The target is the bacillithiol system redox-active protein YtxJ, from unclassified Ignavibacteria.

Target sequence: MKELQKLKTLDEYNTFLNNQANHSDILLLKISSRCTISFVVQKIFELWFKGVDQETKLRCGIVDVVSAREISNQIAKDFSLKHESPQAIWLTKEKTVKWSESHHRITAEALQSCLTSR

Starting minibinder sequence: SSRKAEIRFQIRMLVKEYKKLRRRNPKAAKAIRDEIKEALEEVKRFYGLPEDVDEAIKALYDDD

The predicted pose of the binder on its target:
Amino acid sequence: MKELQKLKTLDEYNTFLNNQANHSDILLLKISSRCTISFVVQKIFELWFKGVDQETKLRCGIVDVVSAREISNQIAKDFSLKHESPQAIWLTKEKTVKWSESHHRITAEALQSCLTSR
Amino acid sequence: SSRKAEIRFQIRMLVKEYKKLRRRNPKAAKAIRDEIKEALEEVKRFYGLPEDVDEAIKALYDDD
């Protein structure tokens, strides 16, 4: 089943990341409440996500890097990625980075490609 | 200037994605439409682009 959760604490992030119940891919979306373009990227994501089949094994987590800076720092450490916002990070079921992009390059087409590719 | 071009592109993509959802699931599209309008109004406040934003908002409601 597809899932979407807003992650507000480091404990929520760690629990979310370590949940193996569905053997699902994980998409982390970092947004900034100080950056108007992040709102547009988030709405593009939400529109795309609403169109994803309900039974898709995909778990999505949204992080506001302003109010949850500690999660943003932990993501950069966990996956050896430079911090950017907005930033999308697609993890395989094995928690390896399949795809990551930032800013305007986070598009519905790119997300759909991650969903359908290996 | 190139920042505004990127924002115009994103506005167009947002409207495109909204219309895709509306075609598949009009009820779900209607449920999020006001949130999308609010995000576009915020873009107008922060970046300007009133013509692009106003056109995008109009497109969200063009089949009501």
């Amino acid at each position: 089943m597809k899932e979407l959760q807003k992650l507000k604490t480091l404990d929520e992030y760690n629990t979310f990341l370590n949940n193996q119940a569905n053997h699902s891919d994980i998409l982390l979306l970092k947004i900034s409440s100080r950056c108007t373009i992040s709102f547009v990227v988030q709405k593009i994501f939400e529109l795309w996500f609403k169109g994803v089949d309900q039974e898709t094994k995909l778990r999505c987590g949204i992080v506001d890097v302003v109010s949850a800076r500690e999660i943003s720092n932990q993501i950069a450490k966990d996956f050896s990625l430079k911090h950017e916002s907005p930033q999308a990070i697609w993890l395989t079921k094995e928690k390896t980075v399949k795809w990551s992009e930032s800013h305007h390059r986070i598009t519905a087409e790119a997300l759909q490609s991650c969903l359908t590719s290996r | 200037s190139s920042r505004k071009a990127e924002i115009r592109f994103q506005i167009r993509m947002l409207v495109k994605e909204y219309k895709k959802l509306r075609r598949r699931n009009p009820k779900a599209a209607k449920a999020i439409r006001d949130e999308i309008k609010e995000a576009l109004e915020e873009v107008k406040r922060f970046y300007g682009l009133p013509e692009d934003v106003d056109e995008a908002i109009k497109a969200l409601y063009d089949d009501d």

All structures and binding outcomes described here are computed, not measured.

The first mutant is E17→A, in the binder's first helix, where the glutamate packs against target L47 and A108 and lies near the like-charged E109. The mutation is predicted to be strongly deleterious. No reliable binding mode emerges, which suggests that the long side chain's packing is worth more than relief from charge repulsion.

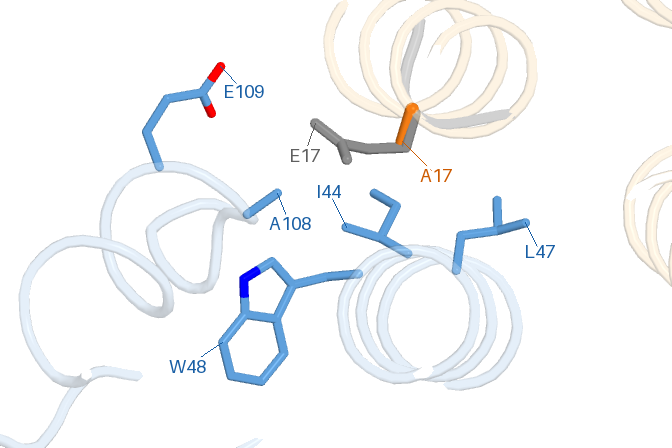
E17→A overlaid on the earlier pose near target L47, A108 and E109, with the old side chain gray, the new one orange and target residues blue. The close-ups each come from a single predicted structure, whose polar contacts are dashed; the text goes by what most predictions agree on, which may be fewer bonds.

In the same helix, I7→M replaces an isoleucine that only grazes target I37. The modelled interaction gets much stronger, and this mutant becomes the working design. M7 rests against target T36, I37 and V40, probably because its longer, flexible side chain reaches a largely nonpolar patch that isoleucine cannot.

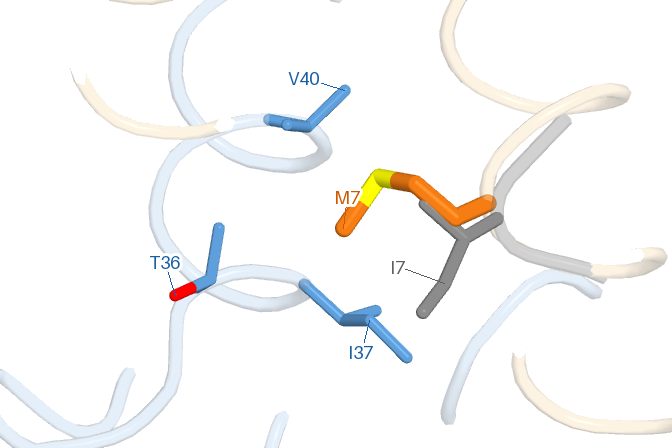
I7→M beside target T36, I37 and V40.

E6→Q + E17→Y + E35→W removes three binder glutamates. E6 touches target H104, E17 touches L47 and A108, and E35, in the second helix, forms a salt bridge with K43. The calculation heavily disfavors the combination and cannot place it with confidence. The lost salt bridge or the bulky new rings could be responsible.

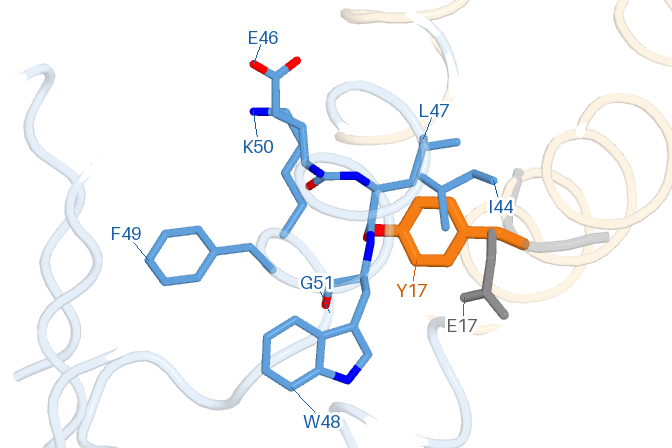
E17→Y overlaid on the earlier pose near target L47, W48 and K50.

L21→I alters a first-helix leucine that lies against target K50. This mutant is expected to be a far weaker binder, and it has no dependable docked structure. Isoleucine is just as large and nonpolar, so side-chain shape probably matters.

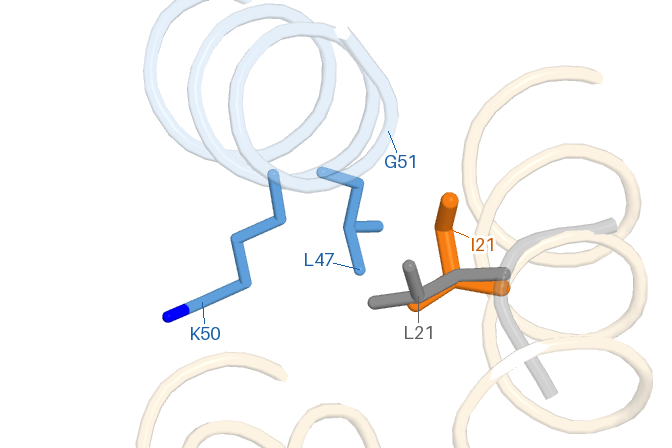
L21→I beside target L47, K50 and G51.

L21→V puts a smaller residue at the same contact with target K50. It too is predicted to be highly deleterious, with no convincing pose. Valine and isoleucine both branch at the β-carbon, which may suit this helical site less well than leucine's more distant branch.

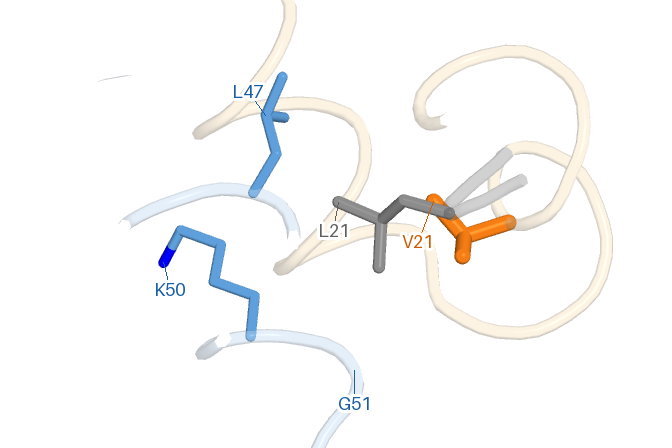
L21→V overlaid on the earlier pose near target L47, K50 and G51.

In the second helix, I36→V trims a side chain that touches target K43 and L47. The modelled interaction becomes much weaker. V36 keeps L47 but loses K43, while binder L14 picks up target V40. Looser packing is plausible, although these small changes hardly account for so large an effect.

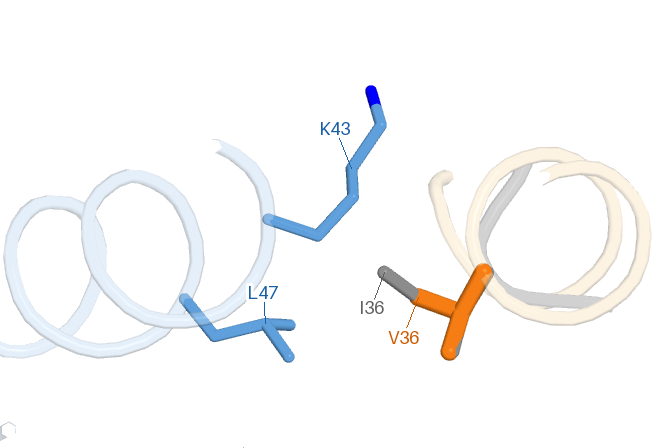
I36→V beside target K43 and L47.

Y18→F removes the hydroxyl from a binder ring that sits against target L47. The mutation is strongly disfavored by the calculation. F18 still touches L47, but binder R24 loses its hydrogen bond to the backbone of target G51. The contacts do not reveal how the two changes are connected.

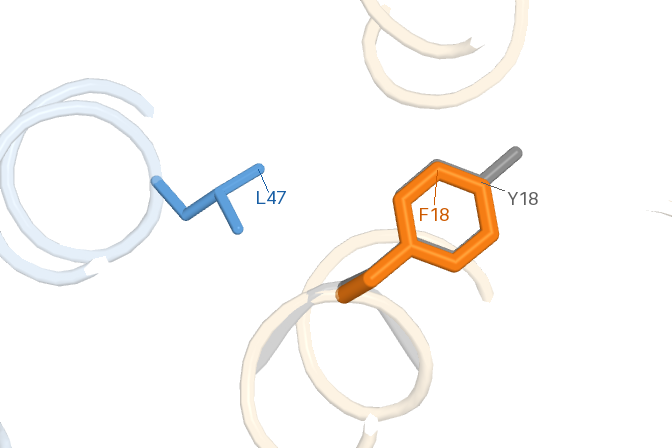
Y18→F beside target L47.

Q10→L + Y18→F + E42→R pairs that mutation with two others. Binder Q10 touches target H104, Y18 touches L47, and E42 has no lasting partner. The set is predicted to be beneficial and becomes the working design. L10 adds target I37, V41 and I44 to its H104 contact, F18 stays on L47, and R42 lies against target F39, although binder I36 lets go of K43. Leucine in a hydrophobic patch and arginine against an aromatic ring both make chemical sense, but their contributions cannot be separated.

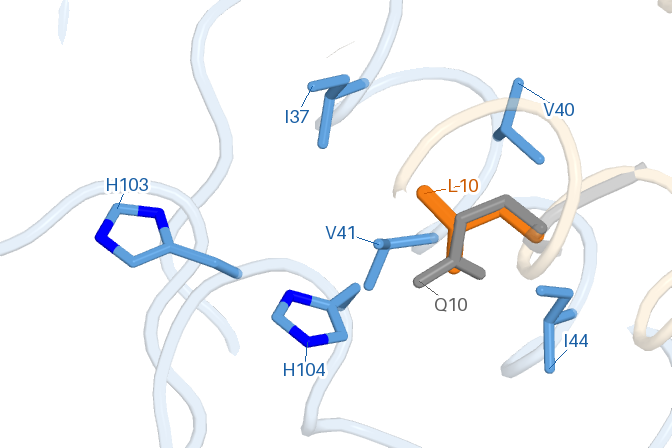
Q10→L among target I37, V41, I44 and H104.

In E6→T + M13→Q + I32→M, binder E6 starts on target H104, M13 only brushes I44 and E109, and I32 contacts L47 and K50. The mutant is expected to be a stronger binder, so all three mutations enter the working design. T6 and Q13 keep their predecessors' contacts, while M32 also reaches target E46. Elsewhere, binder A28 meets K50, I36 regains K43, and R42 hydrogen-bonds to the backbone of S33. A few contacts lapse, including binder L10 with target I44. The second helix may be better seated, though no single mutation can be credited.

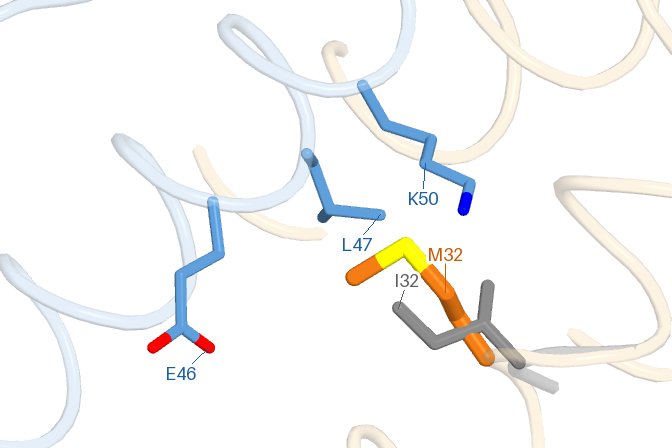
I32→M beside target E46, L47 and K50.

L10→M + A39→W + R42→K changes binder L10, which touches target I37, V41 and H104, along with A39 and R42, which both touch target F39. The modelled interaction gets weaker. M10 trades I37 and V41 for V40, W39 adds K43, and K42 keeps neither F39 nor the hydrogen bond to S33. These losses may outweigh whatever the tryptophan supplies.

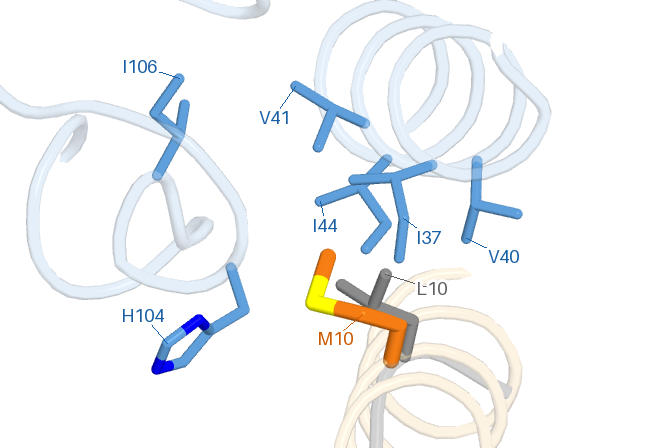
L10→M near target I37, V40, V41 and H104.

L10→M + L14→H + M32→V again replaces binder L10, together with L14, on target K43 and I44, and M32, on E46, L47 and K50. The calculation disfavors this mutant. The binder shifts, with H14 lying against target I37, V40, V41 and I44. M10 loses V41, V32 loses E46, and binder M7 leaves T36 and V40. A polar ring amid nonpolar side chains may contribute to the displacement.

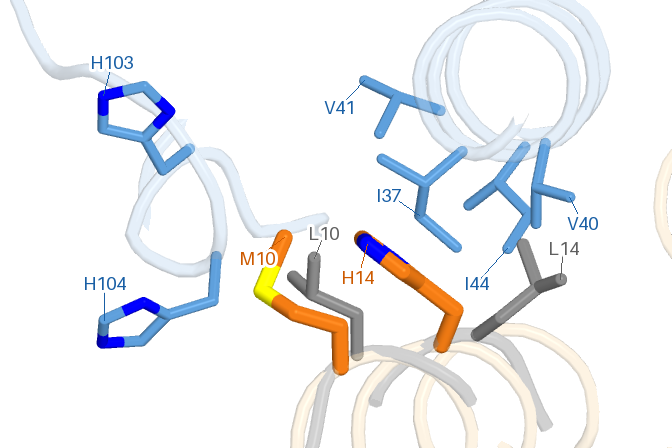
L14→H and L10→M near target I37, V40, V41 and I44, with the old binder overlaid on the new pose.

R42→I replaces the binder arginine that touches target F39 and hydrogen-bonds to the S33 backbone. The mutation is predicted to be neutral, and R42 is retained. I42 keeps the F39 contact without the hydrogen bond, suggesting that packing on the ring can suffice.

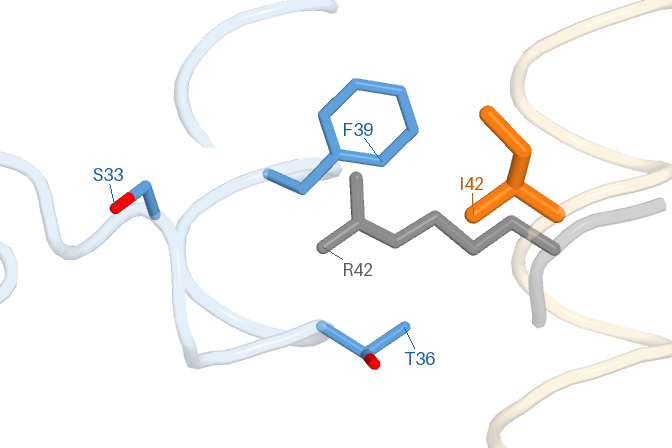
R42→I beside target S33, T36 and F39.

L14→F + F18→P + M32→L alters binder L14, on target K43 and I44, and two residues that touch target L47. A much weaker binder is expected, and its placement is uncertain. Proline is a natural suspect because it disrupts helical hydrogen bonding, but it is not tested alone.

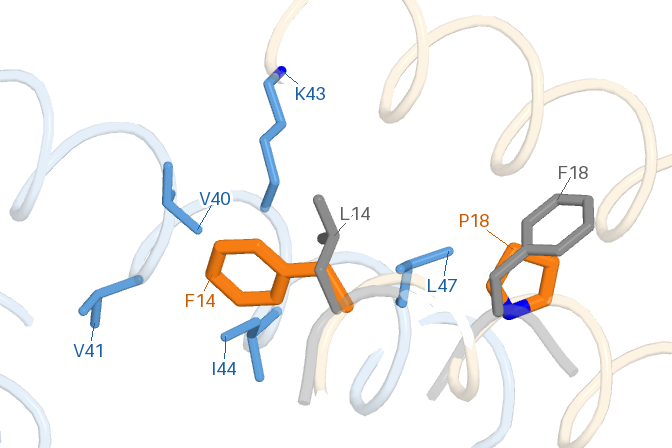
L14→F and F18→P overlaid on the earlier pose near target K43, I44 and L47.

F9→L + L10→R + L14→H changes three first-helix residues. F9 touches target H104 and T107, L10 touches I37, V41 and H104, and L14 touches K43 and I44. The combination is predicted to be deleterious. L9 has no stable partner, R10 keeps only I37, and H14 moves onto I37 and V40. As in the earlier H14 mutant, the binder shifts and its M7 leaves target T36 and V40. Charged and polar groups probably suit this hydrophobic surface poorly.

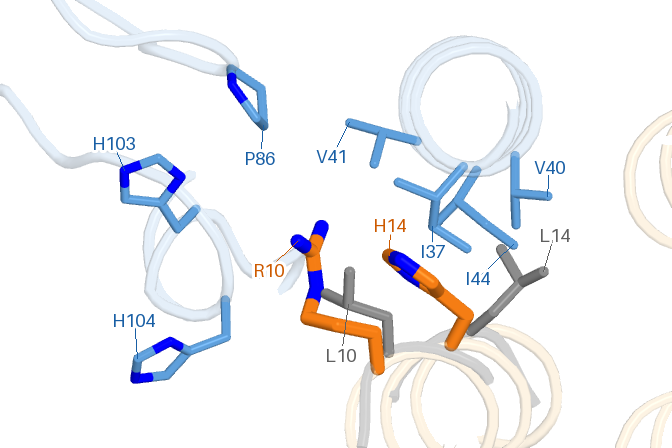
L14→H and L10→R near target I37, V40 and H104, with the old binder overlaid on the new pose.

L10→F + L14→V + E17→D enlarges the binder residue on target I37, V41 and H104, and shortens those on K43 and I44 and on L47 and A108. The modelled interaction weakens sharply. F10 gains V40 and I44, but V14 loses K43, and D17 loses A108 and sits near the like-charged E109. Binder M7 also loses target V40, and F9 loses H104. The larger ring may gain its contacts at its neighbors' expense.

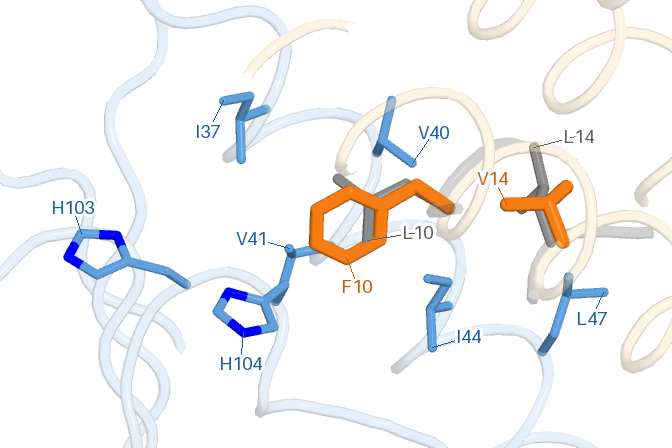
L10→F and L14→V near target I37, V40, V41, I44 and H104.

F18→Y restores the hydroxyl to the binder ring on target L47. The calculation shows no clear preference, and F18 stays. Y18 makes the same contact, so the earlier penalty for removing the hydroxyl apparently depends on the surrounding sequence.

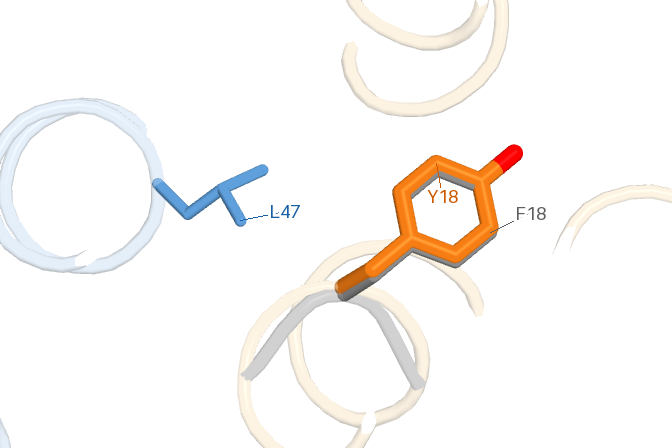
F18→Y beside target L47.

The best design overall is the working design, carrying E6→T + I7→M + M13→Q + Q10→L + Y18→F + I32→M + E42→R. It has a confidently modelled interface and is expected to be a much stronger binder than the start.

Final sequence: SSRKATMRFLIRQLVKEFKKLRRRNPKAAKAMRDEIKEALERVKRFYGLPEDVDEAIKALYDDD

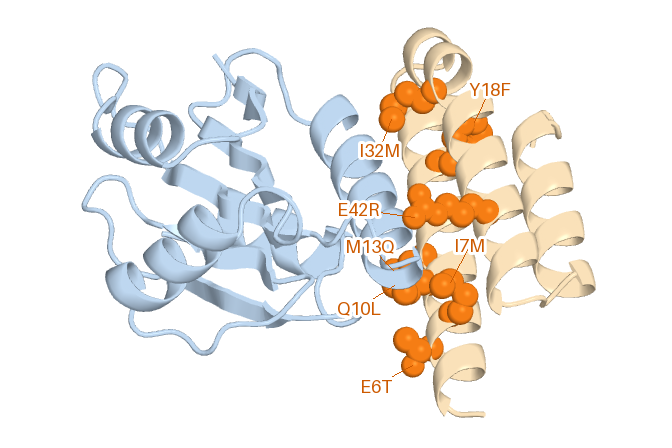
The final complex, with the target pale blue, the binder pale orange and the mutated side chains shown as orange spheres.

The predictions favor a binder that covers the target's helical surface from T36 to K50 with well-fitted nonpolar side chains. The clearest gain is methionine at binder position 7, against target T36, I37 and V40. The favored design also has leucines at 10 and 14, between them covering target I37, V41, K43 and I44. Around target L47 and K50, the calculation supports E17, an aromatic residue at 18, L21 and I36, with M32 supported only as part of a combination. Binder position 42 accepts arginine or isoleucine against target F39. Salt bridges from binder K16 to target E109 and from binder E35 to target K43 persist, though neither is tested in isolation.

The predictions argue against shortening binder positions 17 or 36 and against β-branching at 21. Combined mutants also caution against charged or polar replacements for L10 and L14, and against proline within the first helix.